User: The target is pyridoxamine 5'-phosphate oxidase from Betaproteobacteria.

Target sequence: MSALLAPAGTPVGAPLSATLHEQLWRELAVAADRRGHPWRTPSLATVSPDGLPDARTVVLREVDPDQERLIFFTDARSPKVGQLKTQPRAVLVMWSAELGWQLRIQIDCQVEVSGLAVSSRWARLRSTPAAQDYLAPLPPGSPADAPPSGLAAREHFAVVQAQVLEMDWLELAATGHRRARLSAGQPPVWLQP

Starting minibinder: MRKYRIALTNEDKAYLFNDNGEILSKGSVDKAFEFIDLVKDLFEIEAPDVIKGNYFFIDLKEK

The two are predicted to dock like this:
């Protein structure tokens, strides 16, 4: 059951509950910690070097509400890494049927393949089943019959740090739809759904 | 109990310490992970979720 406690229209004072900004960042943090949360597996839209759209599902690993930053892990050999290095602006799209919420997030990405940001996260991940995704001898998307490409000691783990620039929130409810744009340090701008 | 500690740094270097805090070896972060892979069946590997200063510590504890 969707909560109808969010402000309707333009709020004049602080609501009795958390602001929309606080609610969204809290829900993002929950998604990173809870398998099965629909926002844990958003779509990431990027631009290829040829200027064409490309997209795939990624897994939301960490959320930093204070810095308004999101963290994803990826294989350093995957096409999205090259795409983000040439055009770091990207969009995340996520949907929760339970909440009736779509969130579209403008992000600015930095891909890291070395340093403590990578090695500390790899150290924690490598003892889990998820580590196997980054130890495969072939990069994602390789032909199924291609010969093994990796060396035994090589790690292909990369960290994407995504700075959130703006969020577009859409609520679909039987009682009425609402839409807002959120930018850092600003009150929400209410929009036509 | 902890038998070894590995300290990772931002410069892709790593240090191996014994249980007395003495440095046994230094090398690359990649070499540290190779070492962990070599001995992972002998130890319980603990990696906390916090970077401390300029280091990230990984503890190798006897099973």
């Amino acid at each position: 059951m969707s909560a109808l406690l969010a402000p309707a229209g333009t709020p004049v004072g602080a609501p009795l509950s958390a602001t929309l900004h606080e609610q969204l960042w809290r829900e993002l943090a929950v998604a990173a910690d809870r398998r099965g949360h629909p926002w844990r597996t958003p779509s990431l839209a990027t631009v290829s070097p040829d200027g064409l759209p490309d997209a795939r599902t990624v897994v939301l690993r960490e959320v930093d509400p204070d810095q308004e930053r999101l963290i994803f892990f990826t294989d350093a050999r995957s096409p999205k890494v090259g795409q983000l290095k040439t055009q770091p602006r990207a969009v995340l799209v996520m949907w929760s049927a339970e909440l009736g919420w779509q969130l579209r997030i403008q992000i600015d990405c930095q891909v890291e393949v070395s340093g403590l940001a990578v090695s500390s996260r790899w150290a924690r991940l490598r003892s889990t089943p998820a580590a196997q995704d980054y130890l495969a001898p072939l990069p994602p998307g390789s032909p199924a019959d291609a010969p093994p490409s990796g060396l035994a000691a090589r790690e292909h783990f990369a960290v994407v740090q995504a700075q959130v620039l703006e969020m577009d929130w859409l609520e679909l409810a039987a009682t009425g739809h609402r839409r807002a744009r959120l930018s850092a340090g600003q009150p929400p701008v209410w929009l036509q759904p | 109990m902890r038998k070894y500690r590995i300290a990772l740094t931002n410069e892709d270097k790593a240090y191996l310490f014994n249980d007395n805090g003495e440095i046994l070896s230094k090398g690359s972060v990649d070499k540290a992970f190779e070492f962990i892979d070599l001995v992972k069946d002998l130890f319980e590997i603990e990696a906390p979720d916090v970077i401390k200063g300029n280091y990230f510590f990984i503890d190798l504890k006897e099973k």

Expert: All structures and binding outcomes here are computational predictions, not measurements.

User: How is binding affected by changing the binder's N to Q at position 10 and A to V at position 47?

Expert: Positively, with a large predicted gain. Both are loop positions. Q10, like the asparagine, rests against target L116 and hydrogen-bonds to its backbone. V47 keeps alanine's contact with target A123 and also reaches R124. Binder D49 gains a backbone hydrogen bond to that arginine, while binder F56 loses contact with it. Valine may fill the space beside the target helix better, though either mutation could drive the gain. This mutant becomes the reference, the design that mutations are added to and judged against.

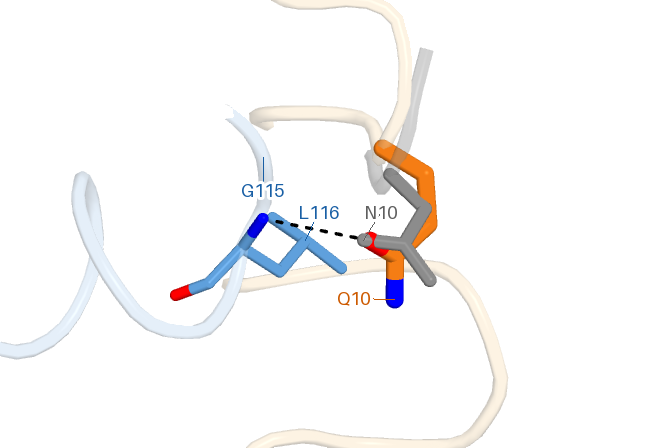
N to Q at position 10 beside target G115 and L116, with the old side chain gray, the new one orange and target residues blue. Dashes in these pictures mark polar contacts in a single prediction; the text goes by what most predictions agree on, which may be fewer bonds.

User: I'm thinking about V to W at position 47 with N to M at position 54. Worth it?

Expert: Probably not; binding is predicted to fall. W47 meets target S127 instead of A123 and R124, which suggests that the indole is too bulky for valine's spot. Binder loop position 54 only grazes target L116 with either side chain. The reference stays.

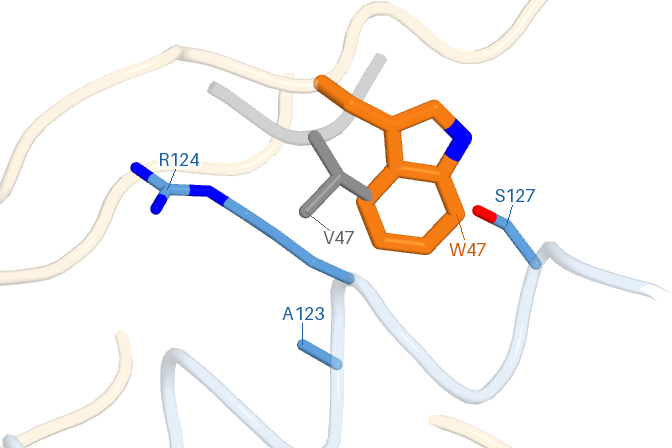
V to W at position 47, with target A123, R124 and S127.

User: Does D to E at position 12 push affinity up or down?

Expert: Neither, going by the prediction. On the binder's second strand, D12 touches target S114, hydrogen-bonds to the G115 backbone and forms a salt bridge with R154. The longer glutamate keeps all that and adds a hydrogen bond to target S119, while binder Q10 shifts its packing from target L116 to G115. The added bond brings no evident benefit, and D12 is retained.

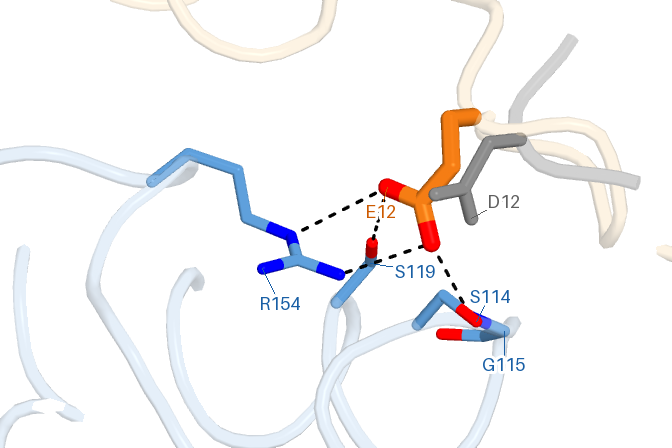
D to E at position 12, with target S114, G115, S119 and R154.

User: What does P to K at position 48 do to binding?

Expert: It lowers predicted binding sharply, and the binder can no longer be placed reliably. P48 hardly meets target R124, so direct contacts explain little. Proline restricts the backbone and may hold this loop in shape for the neighboring V47. It stays.

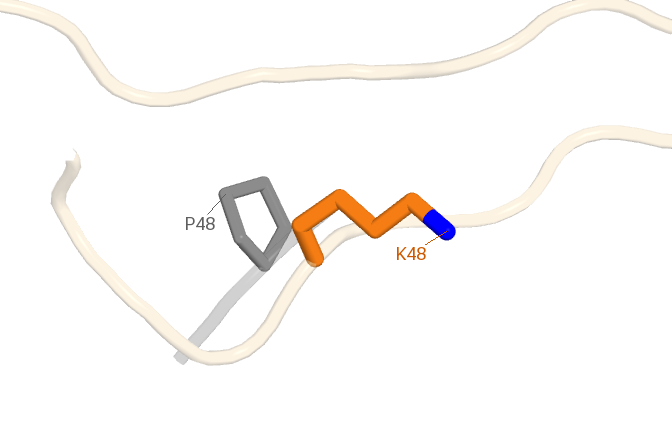
P to K at position 48, with no target residue close enough to be drawn.

User: Would Y to E at position 55 with F to L at position 56 be worthwhile?

Expert: Probably not, as weaker binding is expected. Binder loop position 55 remains at the fringe of target L116, and L56, on the fifth strand, lies against target S120 as phenylalanine does. Leucine may cover that surface less fully, but the contacts don't single out either mutation. Neither is kept.

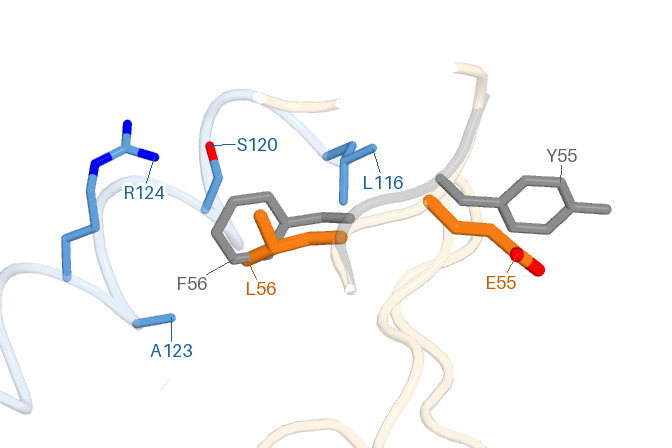
F to L at position 56 and Y to E at position 55, with target L116, S120, A123 and R124.

User: Which way does affinity go with D to M at position 12, V to F at position 29 and D to E at position 49?

Expert: Far down in the prediction, with no dependable binding mode. Methionine cannot reproduce D12's salt bridge to target R154. V29, in the binder's first helix, skims target S119 and R154, where a ring might crowd, and D49 has a backbone hydrogen bond to target R124. Any of these mutations could be responsible, and the reference stands.

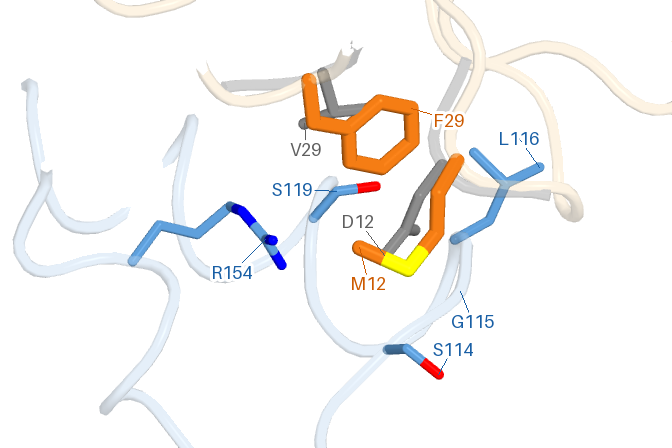
D to M at position 12 and V to F at position 29, overlaid on the reference pose near target S114, G115, S119 and R154.

User: How does binding respond to D to E at position 30, P to D at position 48 and F to R at position 56?

Expert: Very negatively, as modelled, leaving the binder's placement uncertain. In the reference, helix residue D30 pairs with target R154, P48 lies at the edge of target R124, and F56 covers target S120. Glutamate preserves the charge, so losing the proline or putting arginine near an arginine-rich target helix seems the likelier cause. None is carried forward.

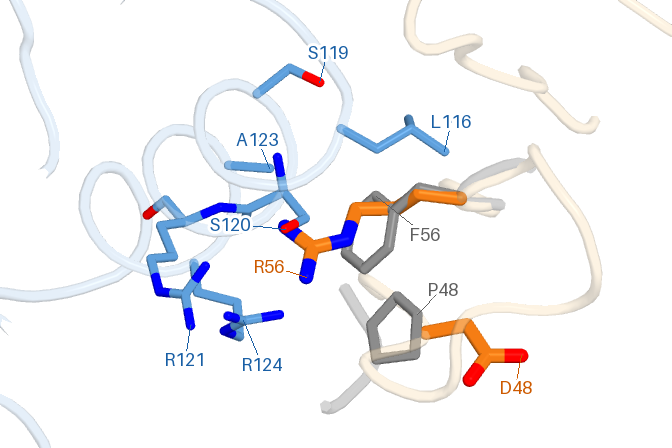
F to R at position 56 and P to D at position 48, overlaid on the reference pose near target S120, R121, A123 and R124.

User: Is it worth trying Y to V at position 55 and F to V at position 56?

Expert: Probably not; a steep loss is predicted, and no convincing complex emerges. Y55 only brushes target L116, whereas F56 sits against target S120. Valine may be too short to replace that ring, although its effect isn't isolated. Both aromatics stay.

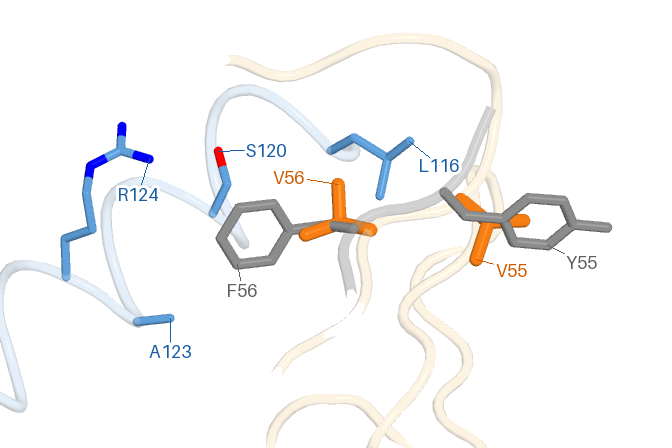
F to V at position 56 and Y to V at position 55, with target L116, S120, A123 and R124.

User: I'd welcome your opinion on whether V to D at position 47 raises or lowers affinity.

Expert: It lowers predicted affinity greatly, with no trustworthy pose to inspect. V47 nestles against target A123 and R124. Aspartate might seem a partner for the arginine, but partly burying a carboxylate beside alanine's methyl group probably costs too much hydration. Valine remains.

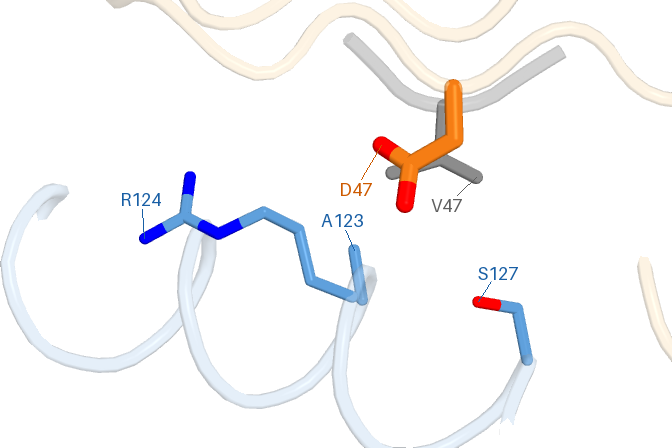
V to D at position 47, overlaid on the reference pose near target A123, R124 and S127.

User: What happens to binding with Q to V at position 10, N to Y at position 54 and F to Y at position 56?

Expert: It is predicted to suffer badly, and the bound arrangement is unresolved. Valine lacks the amide with which Q10 can bond to the target's L116 backbone. Tyrosine adds bulk at the binder's peripheral position 54, and a hydroxyl to the ring facing target S120. These effects can't be separated, and the reference is unchanged.

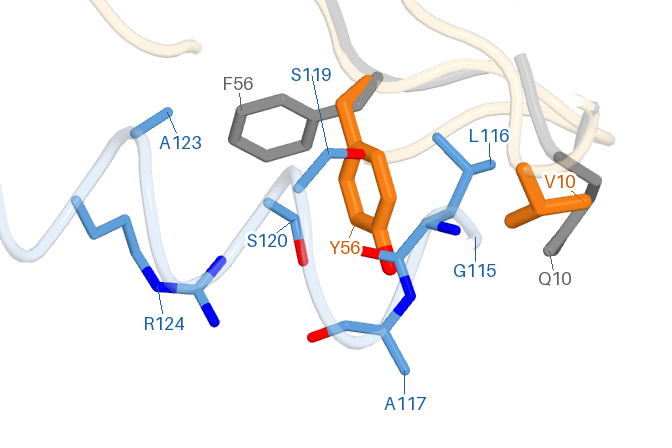
F to Y at position 56 and Q to V at position 10, overlaid on the reference pose near target G115, L116, S120 and A123.

User: I'm considering F to Y at position 56 with I to A at position 58. Is that useful?

Expert: Probably not; computed binding drops heavily, without a well-defined pose. The hydroxyl may be hard to accommodate near target S120. I58 makes only glancing contact with target A123, but trimming it could loosen the binder's fifth strand. Neither mutation is adopted.

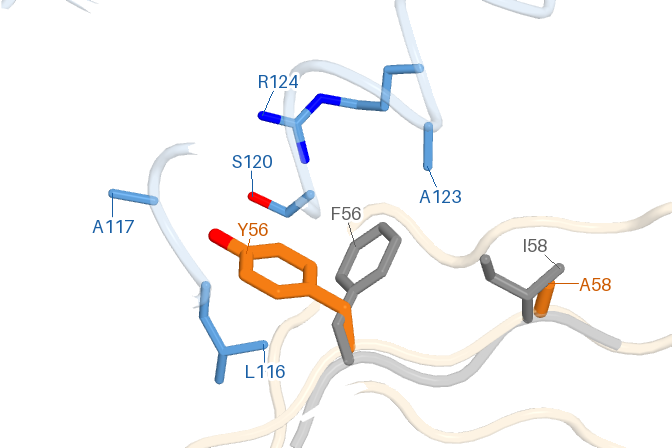
F to Y at position 56 and I to A at position 58, overlaid on the reference pose near target L116, S120, A123 and R124.

User: Up or down for D to F at position 12, N to R at position 54 and I to H at position 58?

Expert: Down, by a wide predicted margin, with no credible docking. Phenylalanine removes the charge that pairs D12 with target R154 and brings a large ring toward the target's S114 and G115 loop. That is a plausible cause, though replacing N54 and I58, marginal neighbors of target L116 and A123 respectively, may contribute. The reference holds.

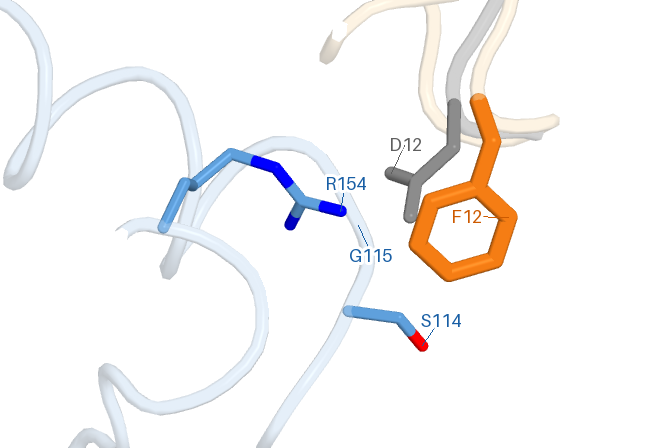
D to F at position 12, overlaid on the reference pose near target S114, G115 and R154.

User: How is binding affected by I to L at position 36?

Expert: Positively, according to the prediction. Neither side chain at this binder helix position keeps steady contact with the target. Elsewhere, binder Q10 gains contact with target G115, and binder D49 loses its backbone hydrogen bond to target R124. These shifts don't clearly explain the gain; leucine may suit the helix or its internal packing better. This mutant is the new reference.

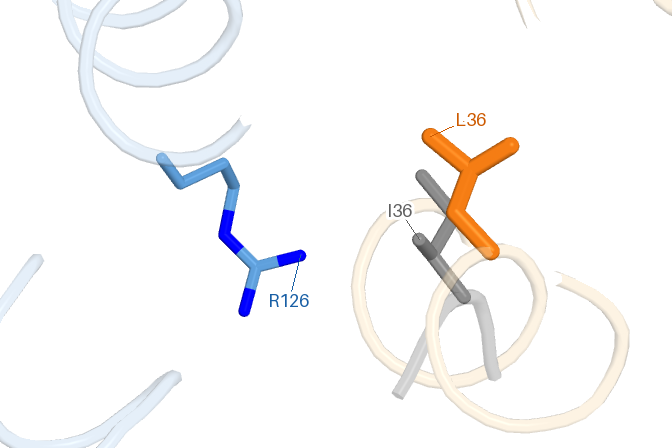
I to L at position 36, with target R126.

User: Would D to V at position 37 and N to V at position 54 pay off?

Expert: Probably not; much weaker binding is expected, and the binder finds no clear position. D37, on its helix, forms a salt bridge with target R126 that valine cannot make. Since N54 scarcely reaches target L116, the missing charge is the likelier cause, though valine could also strain the loop at position 54. Both mutations are dropped.

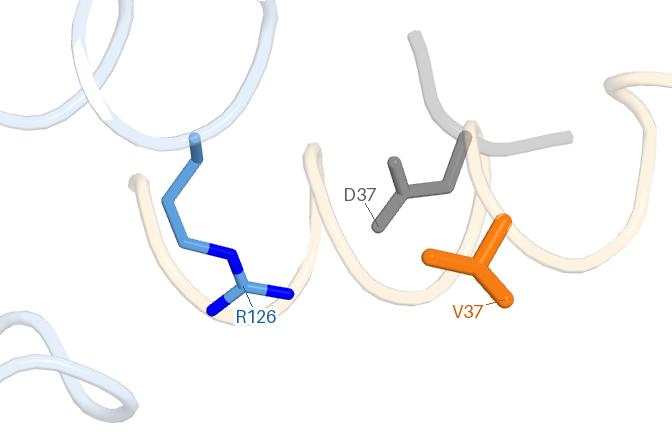
D to V at position 37, with target R126.

User: Does Y to K at position 55 move affinity up or down?

Expert: Neither direction, it seems; predicted binding is about the same. Lysine, like tyrosine, only skirts target L116, so the interface appears not to need a ring here. The reference keeps Y55.

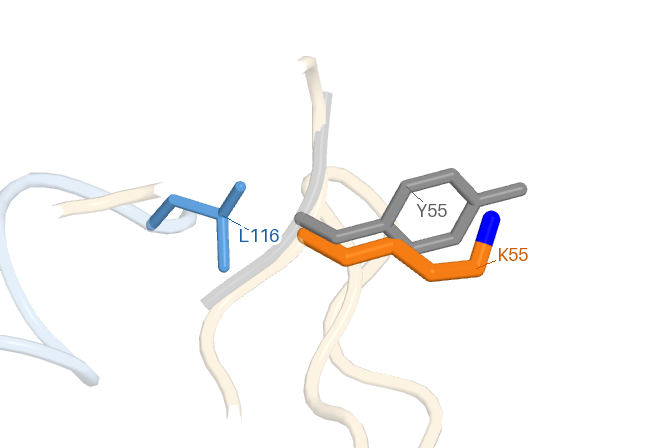
Y to K at position 55, with target L116.

User: What is the effect of K to I at position 13, D to K at position 49 and V to E at position 50?

Expert: A gain in predicted binding. D49 has little contact with target R124 in the reference, whereas K49 lies against it, perhaps using its long hydrocarbon stem despite the like charges. Binder positions 13, on the second strand, and 50, in the loop, have no lasting target contact before or after. Isoleucine may favor the strand and glutamate the solvent, so credit can't be assigned. All three enter the reference.

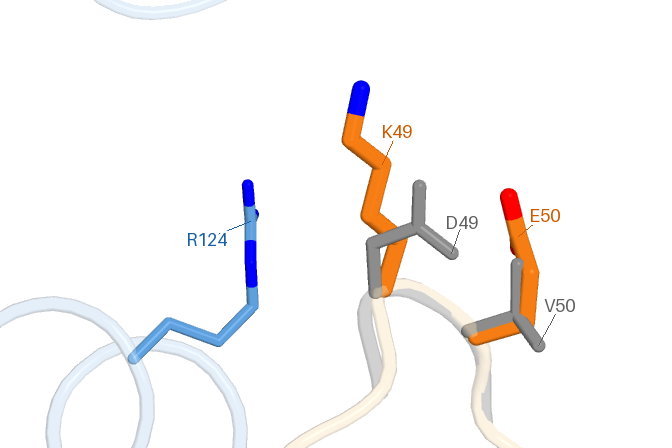
D to K at position 49 and V to E at position 50, with target R124.

User: How about V to D at position 47 with F to Y at position 56? Worth it?

Expert: Probably not; a severe drop is predicted, leaving the pose in doubt. Both mutations add polarity where nonpolar side chains meet the target helix, V47 at target A123 and R124, and F56 at target S120. Aspartate alone is very damaging in an earlier reference, so it could account for this without the tyrosine. Neither is kept.

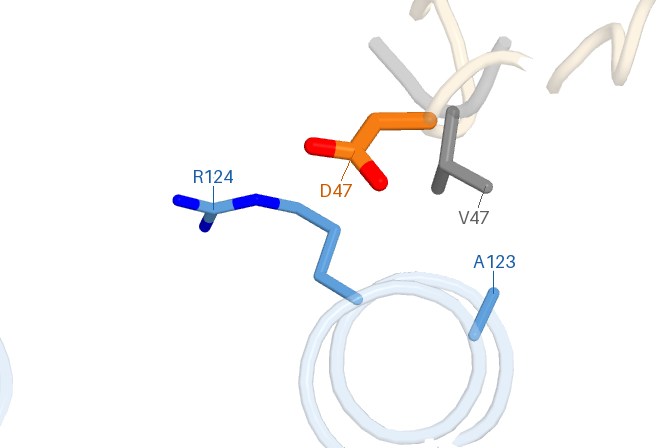
V to D at position 47, overlaid on the reference pose near target A123 and R124.

User: In your view, does Q to T at position 10 push affinity up or down?

Expert: Down, as computed. T10 still touches target L116, but loses glutamine's hydrogen bond to that residue's backbone and its contact with target G115. Threonine is polar too, but probably too short to span the gap. Q10 stays.

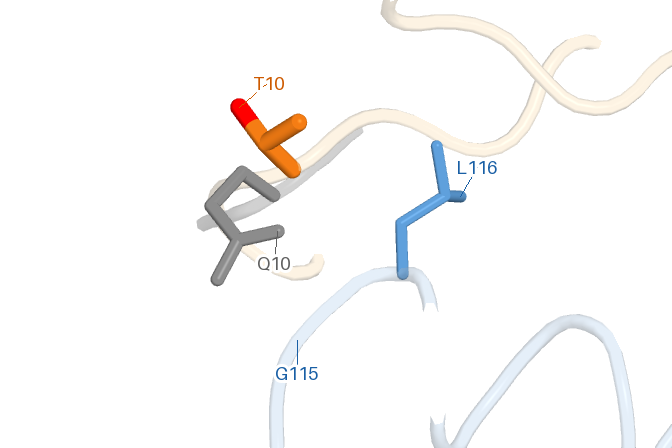
Q to T at position 10, with target G115 and L116.

User: Which design comes out best overall?

Expert: The current reference, which is predicted to bind far better than the starting design. It carries Q10, I13, L36, V47, K49 and E50.

Final sequence: MRKYRIALTQEDIAYLFNDNGEILSKGSVDKAFEFLDLVKDLFEIEVPKEIKGNYFFIDLKEK

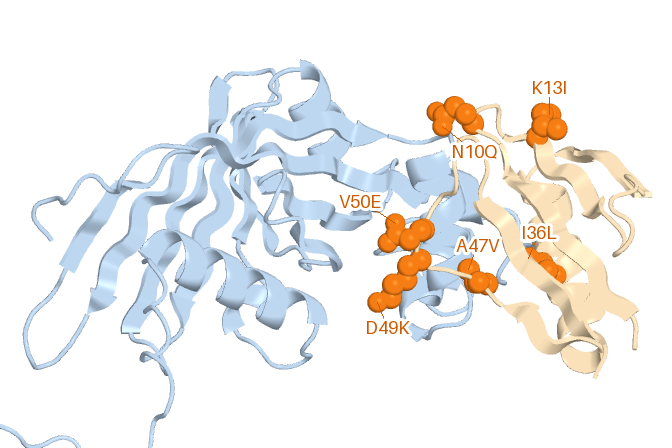
The final complex, with the target pale blue, the binder pale orange and side chains that differ from the start as orange spheres.

User: What does this target want from a binder?

Expert: The predictions favor nonpolar cover along the target helix from L116 to R126. Binder F33 lies across target S119, W122, A123 and R126 and reaches R154, binder L8 meets target S119, and binder I51 meets target L116 and S120, though none of them is mutated here. A compact hydrophobe such as valine is favored at binder position 47, and phenylalanine at 56. Every replacement of F56 fares worse, but always alongside other mutations.

Around that patch, the predictions favor polar anchors: glutamine at binder position 10 for the target's L116 backbone, acids at 12 and 30 for target R154, and an acid at 37 for target R126. Either aspartate or glutamate serves at 12; the need for these charges is inferred from contacts and combined mutations. Leucine at 36 and the combination of I13, K49 and E50 also improve predicted binding, while position 55 tolerates lysine.

The predictions argue against aspartate at binder position 47, lysine in place of P48 and threonine at 10. Less certainly, they also disfavor a bulky ring at 47 and nonpolar replacements for the acids at 12 and 37.